Target, a GK1464-like domain-containing protein from Bacillales: MEYIPYEELKNDMNQHLKELMMKYNLEDIGIYEEEGAGDTYYLGYTVRKDGKIYMVNMPYKKDHHGGLALQHQDWTIQEEDGESKGFKNLEAVFTHINQH

Starting nanobody, numbered sequentially along the chain: EVQLVESGGGLVQPGGSLRLSCAASGFTLIGQTVGWFRQAPGQEREFVALIISLNGNTDYSDSARGRFTISRDNAKNTVYLQMNSLKPEDTGVYFCAAILWSDSTSEEEYDYWGQGTQVTVSS

In silico complex, binder last:
């Protein structure tokens, strides 16, 4: 399991926000992050599309030195009425959002 | 400016080895999946291998599996394709490409492309 510094990952994500917003025709985008149970840390994006807000994120394992490790790419879409899991890439995430 | 540059191609005999490099500039590869694709003359471009830079997970085409190894060096912002046991049918132009937060093997989904490096396997 390979750990990357949290700040390095977050800086990379920030550099691509505009690109993602334009690629997927989003109304707004920002970083989503949340402490999970144990050593779990959720990281991803908050997006607005067609007036609705979604949190799209993946669980990371954090270490004691500010590092995050992703085992496999498995996105969750959270919205007001619940969540959908099992998306293997952002294309699948935004295909689901744009169709629903 | 975002750029991907391939290197390491050349002429090699059947059974030989080559190591291709794909260096990124103007962006980091951290969130990117990097794929290698190849195109022989008169053929469609085909998937060879990919690596998800963040966690190192890989996938290979059937023709590459067992002979080629994709790897990355995040500190050098570079991805490598080690090609062993090369065959004449491996001849073609090899391209690296990148896509953010994806594991696609479909070339049409990749956003950034290098210009390619020629690999020729011939006696």
């Amino acid at each position: 399991m390979e750990y990357i510094p949290y700040e390095e990952l977050k800086n990379d994500m920030n550099q691509h926000l505009k690109e993602l917003m334009m690629k997927y025709n989003l109304e707004d985008i920002g970083i989503y992050e949340e402490e999970g149970a144990g050593d779990t840390y959720y990281l991803g994006y908050t997006v607005r599309k067609d007036g609705k807000i979604y949190m799209v994120n993946m669980p990371y394992k954090k270490d004691h030195h500010g590092g995050l490790a992703l085992q496999h790419q498995d996105w969750t879409i959270q919205e007001e009425d619940g969540e959908s899991k099992g998306f293997k890439n952002l294309e699948a995430v935004f295909t689901h959002i744009n169709q629903h | 400016e975002v750029q991907l540059v391939e290197s390491g191609g050349g002429l090699v005999q059947p059974g030989g080895s080559l190591r291709l490099s794909c260096a990124a500039s103007g962006f980091t590869l951290i969130g990117q999946t990097v794929g290698w694709f190849r195109q022989a003359p008169g053929q469609e471009r085909e998937f060879v291998a990919l690596i998800i830079s963040l966690n190192g997970n890989t996938d290979y085409s059937d023709s590459a599996r067992g002979r080629f190894t994709i790897s990355r060096d995040n500190a050098k912002n570079t991805v490598y394709l080690q090609m062993n046991s090369l065959k004449p049918e491996d001849t073609g132009v090899y391209f690296c490409a990148a896509i953010l937060w994806s594991d696609s093997t479909s070339e049409e989904e990749y956003d950034y492309w290098g210009q390619g490096t020629q690999v020729t396997v011939s006696s």

All structures and binding outcomes here were computed predictions, and none was tested by experiment.

The first design combined N57F and S102R, and predicted binding was greatly reduced relative to the starting nanobody, which remained the reference. N57 had made no stable contact, while S102 had grazed target Q73 and N89. The variant could not be placed reliably, so crowding by either larger side chain was only a possible explanation.

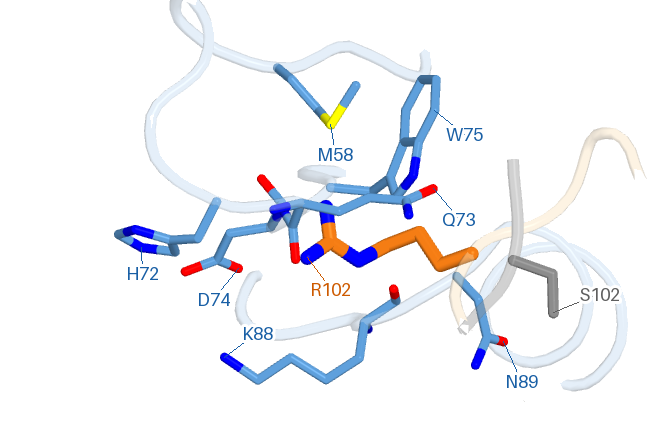
S102R overlaid on the reference pose near target Q73 and N89, with the old side chain gray, the new one orange and target residues blue. Here and below, any dashes link polar atoms that lie close in one sampled model; the text counts only contacts that most of the models share.

T28S with I99E gave a predicted gain and became the reference. In CDR3, I99 had only brushed target K23, whereas glutamate formed a salt bridge with it, and binder S102 gained a backbone hydrogen bond to target Q73. These additions may have outweighed the loss of hydrogen bonds to target D12 from CDR1 residue 28 and the G31 backbone.

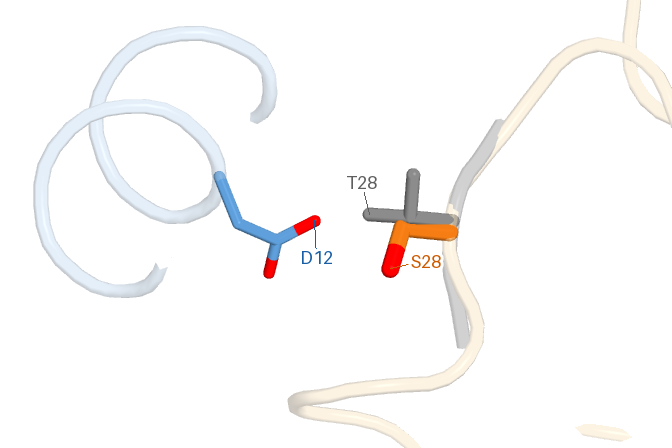
T28S beside target D12.

Pairing I30R with E99L caused a large predicted loss. I30 had packed against target I4, E8 and D12, and leucine could not replace the E99 salt bridge to target K23. No dependable pose emerged to show which change mattered.

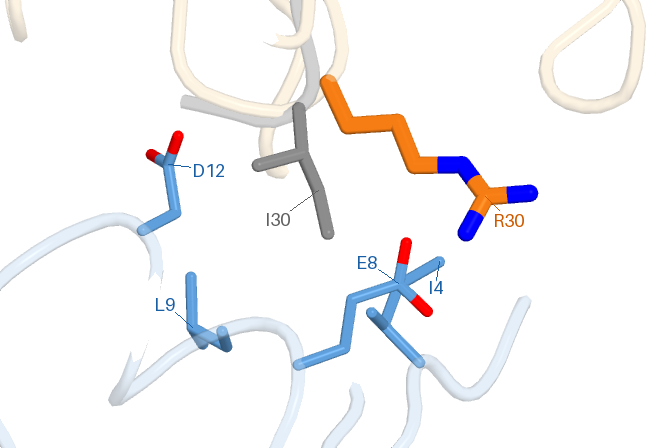
I30R overlaid on the reference pose near target I4, E8, L9 and D12.

With D103R alone, predicted affinity decreased sharply. The CDR3 aspartate had rested against target K88 and hydrogen-bonded to N89 in the same loop. The variant's placement was uncertain, but a long, positive side chain was plausibly ill suited to a site beside lysine.

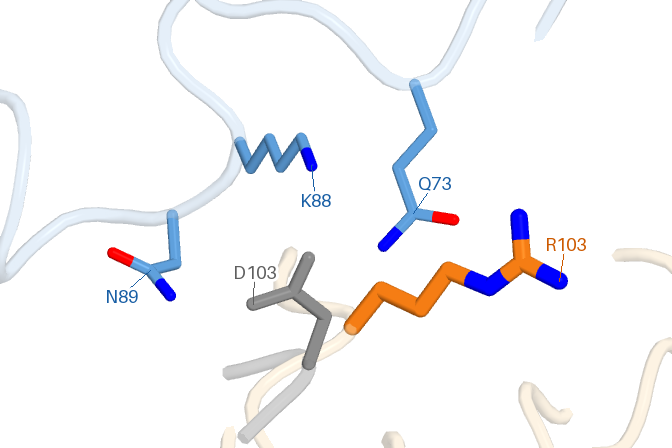
D103R near target Q73, K88 and N89.

G31T greatly improved predicted binding and was carried forward. Glycine had scarcely reached D12 on the target helix, whereas threonine hydrogen-bonded to it. Binder I30 shifted its packing from target I4 to L9, and binder W101 gained contact with target M13. Besides supplying a hydroxyl, threonine may have steadied CDR1.

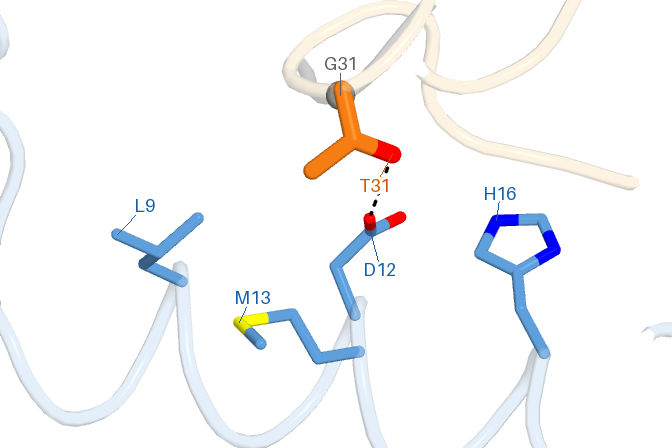
G31T facing target L9, D12, M13 and H16.

Predicted affinity was much lower with I30S and T31L. Serine hydrogen-bonded to target D12 but gave up the isoleucine's packing on the helix, while leucine traded the threonine's hydrogen bond for packing on target D12 and M13. The salt bridge from framework R72 to target E2 also disappeared. The polar and nonpolar roles of these neighbors did not appear interchangeable.

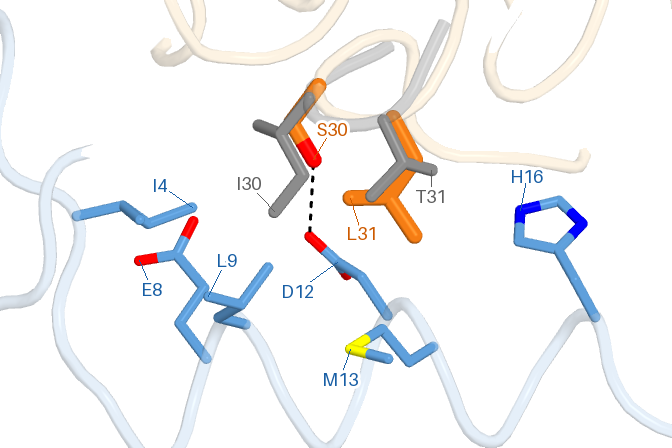
I30S and T31L near target E8, L9, D12 and M13.

S28K together with Y112V reduced predicted binding. Lysine, like serine, only skimmed target D12, forming no salt bridge. Valine lost the hydrogen bond from Y112 to target E19 and held no lasting contact, a plausible cost, although binder R72 also lost its pairing with target E2.

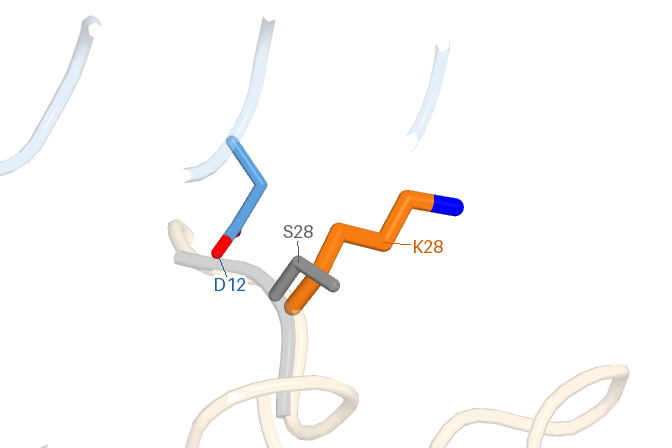
S28K beside target D12.

The single substitution L54F produced a large predicted loss. This CDR2 leucine had packed against target Y60 and L70, and phenylalanine additionally reached target I4, L9 and A69. However, binder W101 lost its hydrogen bond to target Y45 and its contact with M13. The ring may have disturbed the surrounding fit despite touching more of the target.

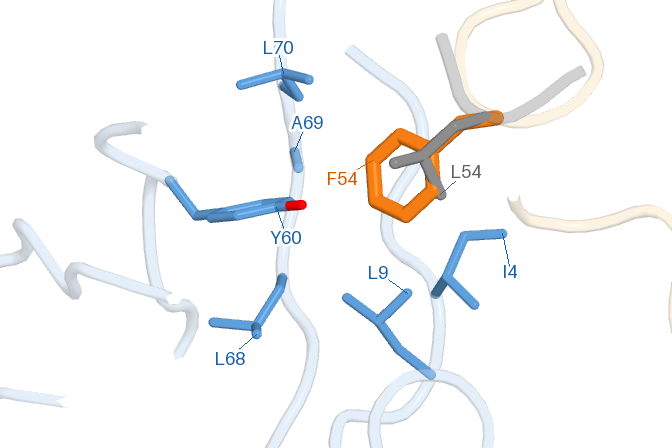
L54F among target I4, L9, Y60, A69 and L70.

Predicted affinity decreased with L100V and D111S in CDR3. The shorter valine retained target L20 but no longer packed on H16. Serine relieved the like-charge approach to target E19 at the expense of the salt bridge to target K23. Either loss could have contributed, and new bonds from binder S28 to target D12 and Q15 did not compensate.

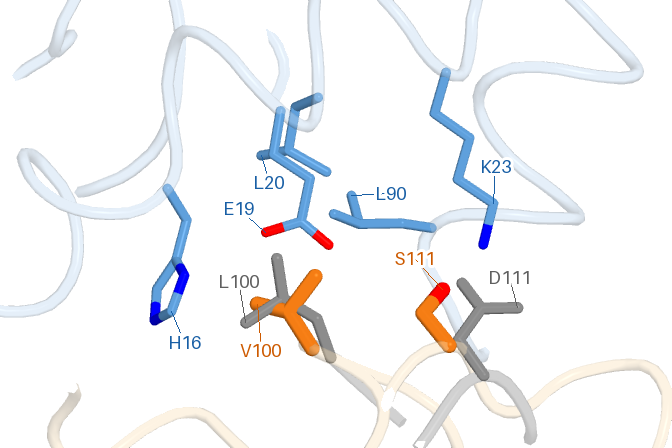
L100V and D111S near target H16, E19, L20 and K23.

S53V with E99V increased predicted affinity, making this design the reference. Residue 53 had no stable target contact before or after, and V99 merely grazed target K23 where glutamate had formed a salt bridge. Binder L54 gained packing on target L9. The contacts did not clearly explain the result, but the bridge from position 99 was evidently dispensable here.

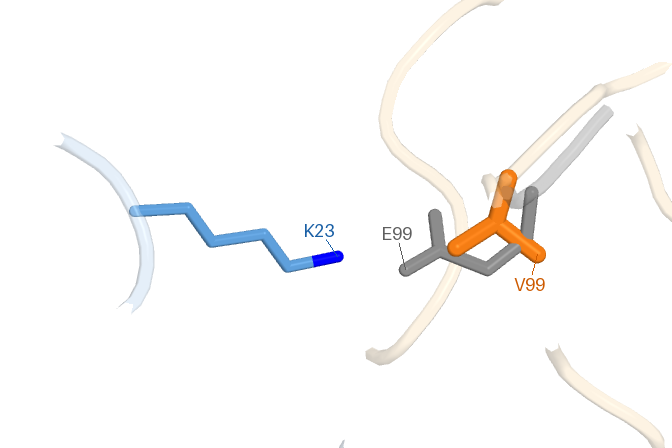
E99V beside target K23.

I30H and Y112K left predicted binding essentially unchanged, and the reference was kept. Histidine preserved packing on target I4 and D12, hydrogen-bonded to target E8, and added a backbone bond to D12. Lysine replaced the tyrosine's hydrogen bond and packing at target E19 with a salt bridge. Both positions kept their partners through different chemistry, which may explain the even result.

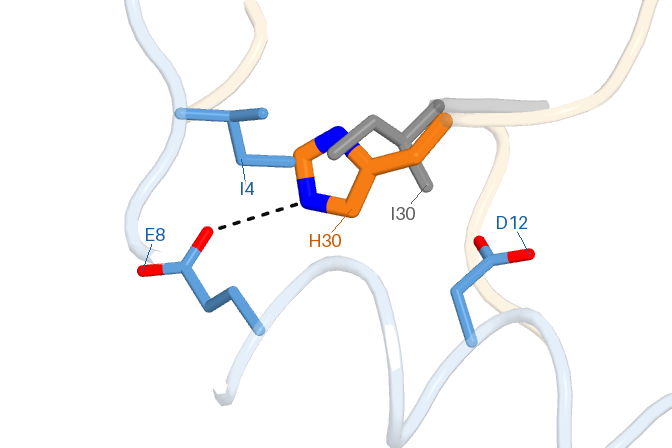
I30H near target I4, E8 and D12.

Combining L54F with W101V greatly reduced predicted binding and yielded no reliable pose. W101 had packed among target M13, Y45, M58, W75 and L90 and hydrogen-bonded to Y45. Valine could neither fill that space nor make that bond, but L54F had already been costly alone, so the share due to W101V was unresolved.

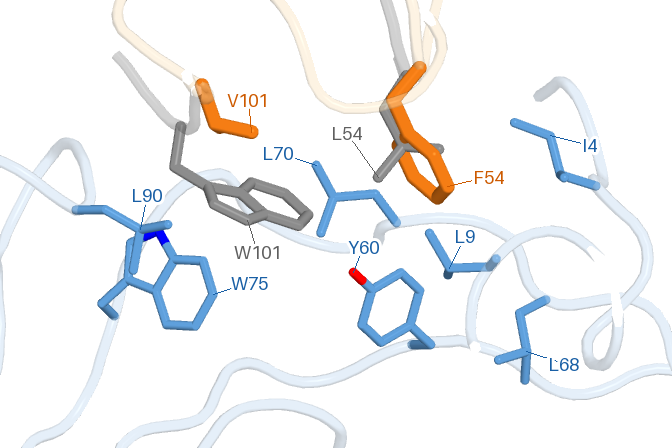
W101V and L54F near target Y60, L70, W75 and L90.

The reversion S28T made no appreciable difference to predicted affinity and was not retained. Serine had lightly touched target D12, whereas threonine hydrogen-bonded to both D12 and Q15. Losses elsewhere may have offset this, including the packing of binder N55 on target L70 and the bond from framework N74 to target E2.

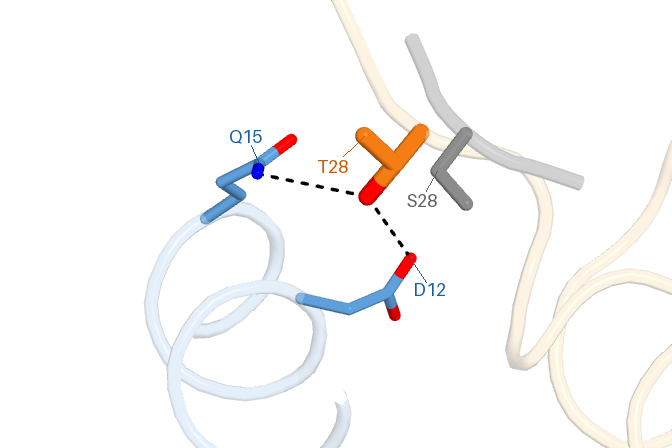
S28T beside target D12 and Q15.

A predicted loss followed T31E with L100V. Glutamate hydrogen-bonded to target Y45 and the M13 backbone, but placed a negative charge beside target D12, the threonine's former partner. V100 kept the leucine's contacts with target H16 and L20 this time. Repulsion was a reasonable explanation, although neither substitution was tested alone.

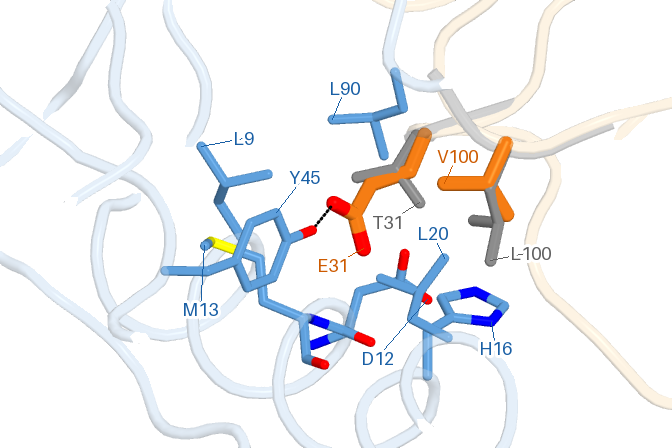
T31E and L100V near target D12, M13, H16, L20 and Y45.

Predicted binding was about the same with L54Y and N57D, so the reference stood. Residue 57 remained at the margin of target Q71 and H72. Tyrosine kept the leucine's contacts, extended to target I4, L68 and A69, and hydrogen-bonded to the L68 backbone. Binder W101 lost its bond to target Y45, as with L54F alone. The tyrosine hydroxyl may have repaid the cost of a ring, though N57D could also have contributed.

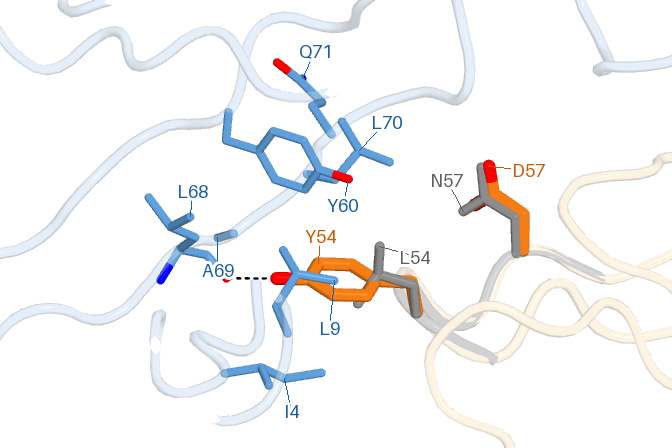
L54Y and N57D near target Y60, L68, L70 and Q71.

With N55L and W101Q, predicted affinity was far lower. Glutamine preserved the hydrogen bonds to target Y45 and L90 and the packing on W75 and L90, but no longer packed on M13, Y45 or M58. This suggested that the broad tryptophan ring mattered beyond its hydrogen bonding. However, L55, which lay along target L70 to Q73, also forfeited the asparagine's bond to the Q71 backbone.

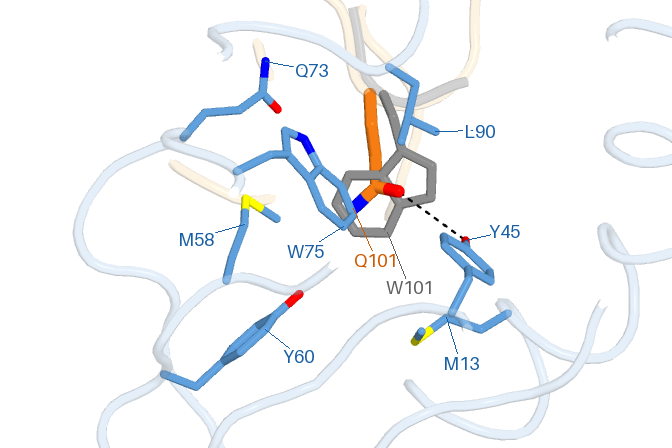
W101Q among target M13, Y45, M58, W75 and L90.

I30K plus N55Q led to a large predicted loss. Lysine kept contact with target I4 and formed a salt bridge with E8, but stopped packing on D12. The longer glutamine lay against target L70 and H72 without the asparagine's bond to the Q71 backbone, and binder S102 lost its bond to target Q73. Poorer anchoring to this target loop may have outweighed the new charge pair.

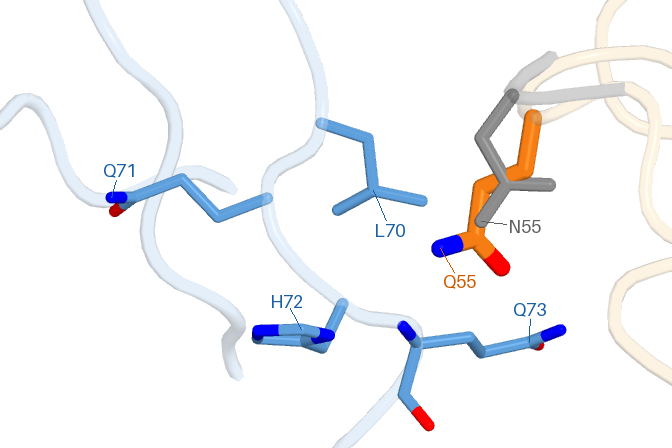
N55Q beside target L70, Q71, H72 and Q73.

The best design carried T28S, G31T, S53V and I99V, with a confidently modelled interface and much higher predicted affinity than the start: EVQLVESGGGLVQPGGSLRLSCAASGFSLITQTVGWFRQAPGQEREFVALIIVLNGNTDYSDSARGRFTISRDNAKNTVYLQMNSLKPEDTGVYFCAAVLWSDSTSEEEYDYWGQGTQVTVSS

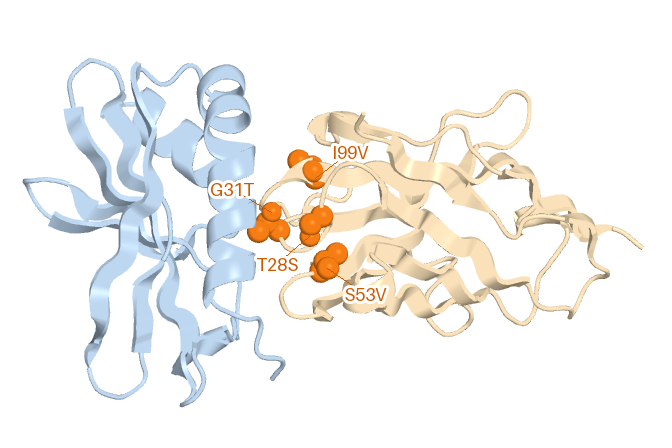
The final complex, with the target pale blue, the binder pale orange and side chains differing from the start as orange spheres.

Overall, the predictions favored a binder with tryptophan at 101 against the hydrophobic patch around target Y45, M58, W75 and L90, supported by leucine at 100 on target H16 and L20 and leucine at 54 on target Y60 and L70. Threonine at 31, offering a small neutral hydrogen-bonding group to target D12, gave the clearest predicted gain. Position 30 suited isoleucine, or histidine in a paired substitution, both of which packed on the target helix.

The favored polar contacts joined binder N55 to the target Q71 backbone, D103 to target N89, D111 to target K23, tyrosine or lysine at 112 to target E19, and framework R72 and N74 to target E2. The predictions argued directly against phenylalanine at 54 and arginine at 103. Less certainly, from paired substitutions, they disfavored shrinking 100 or 101, leucine or glutamate at 31, serine, lysine or arginine at 30, and replacing N55. Additional contacts alone did not ensure higher predicted affinity.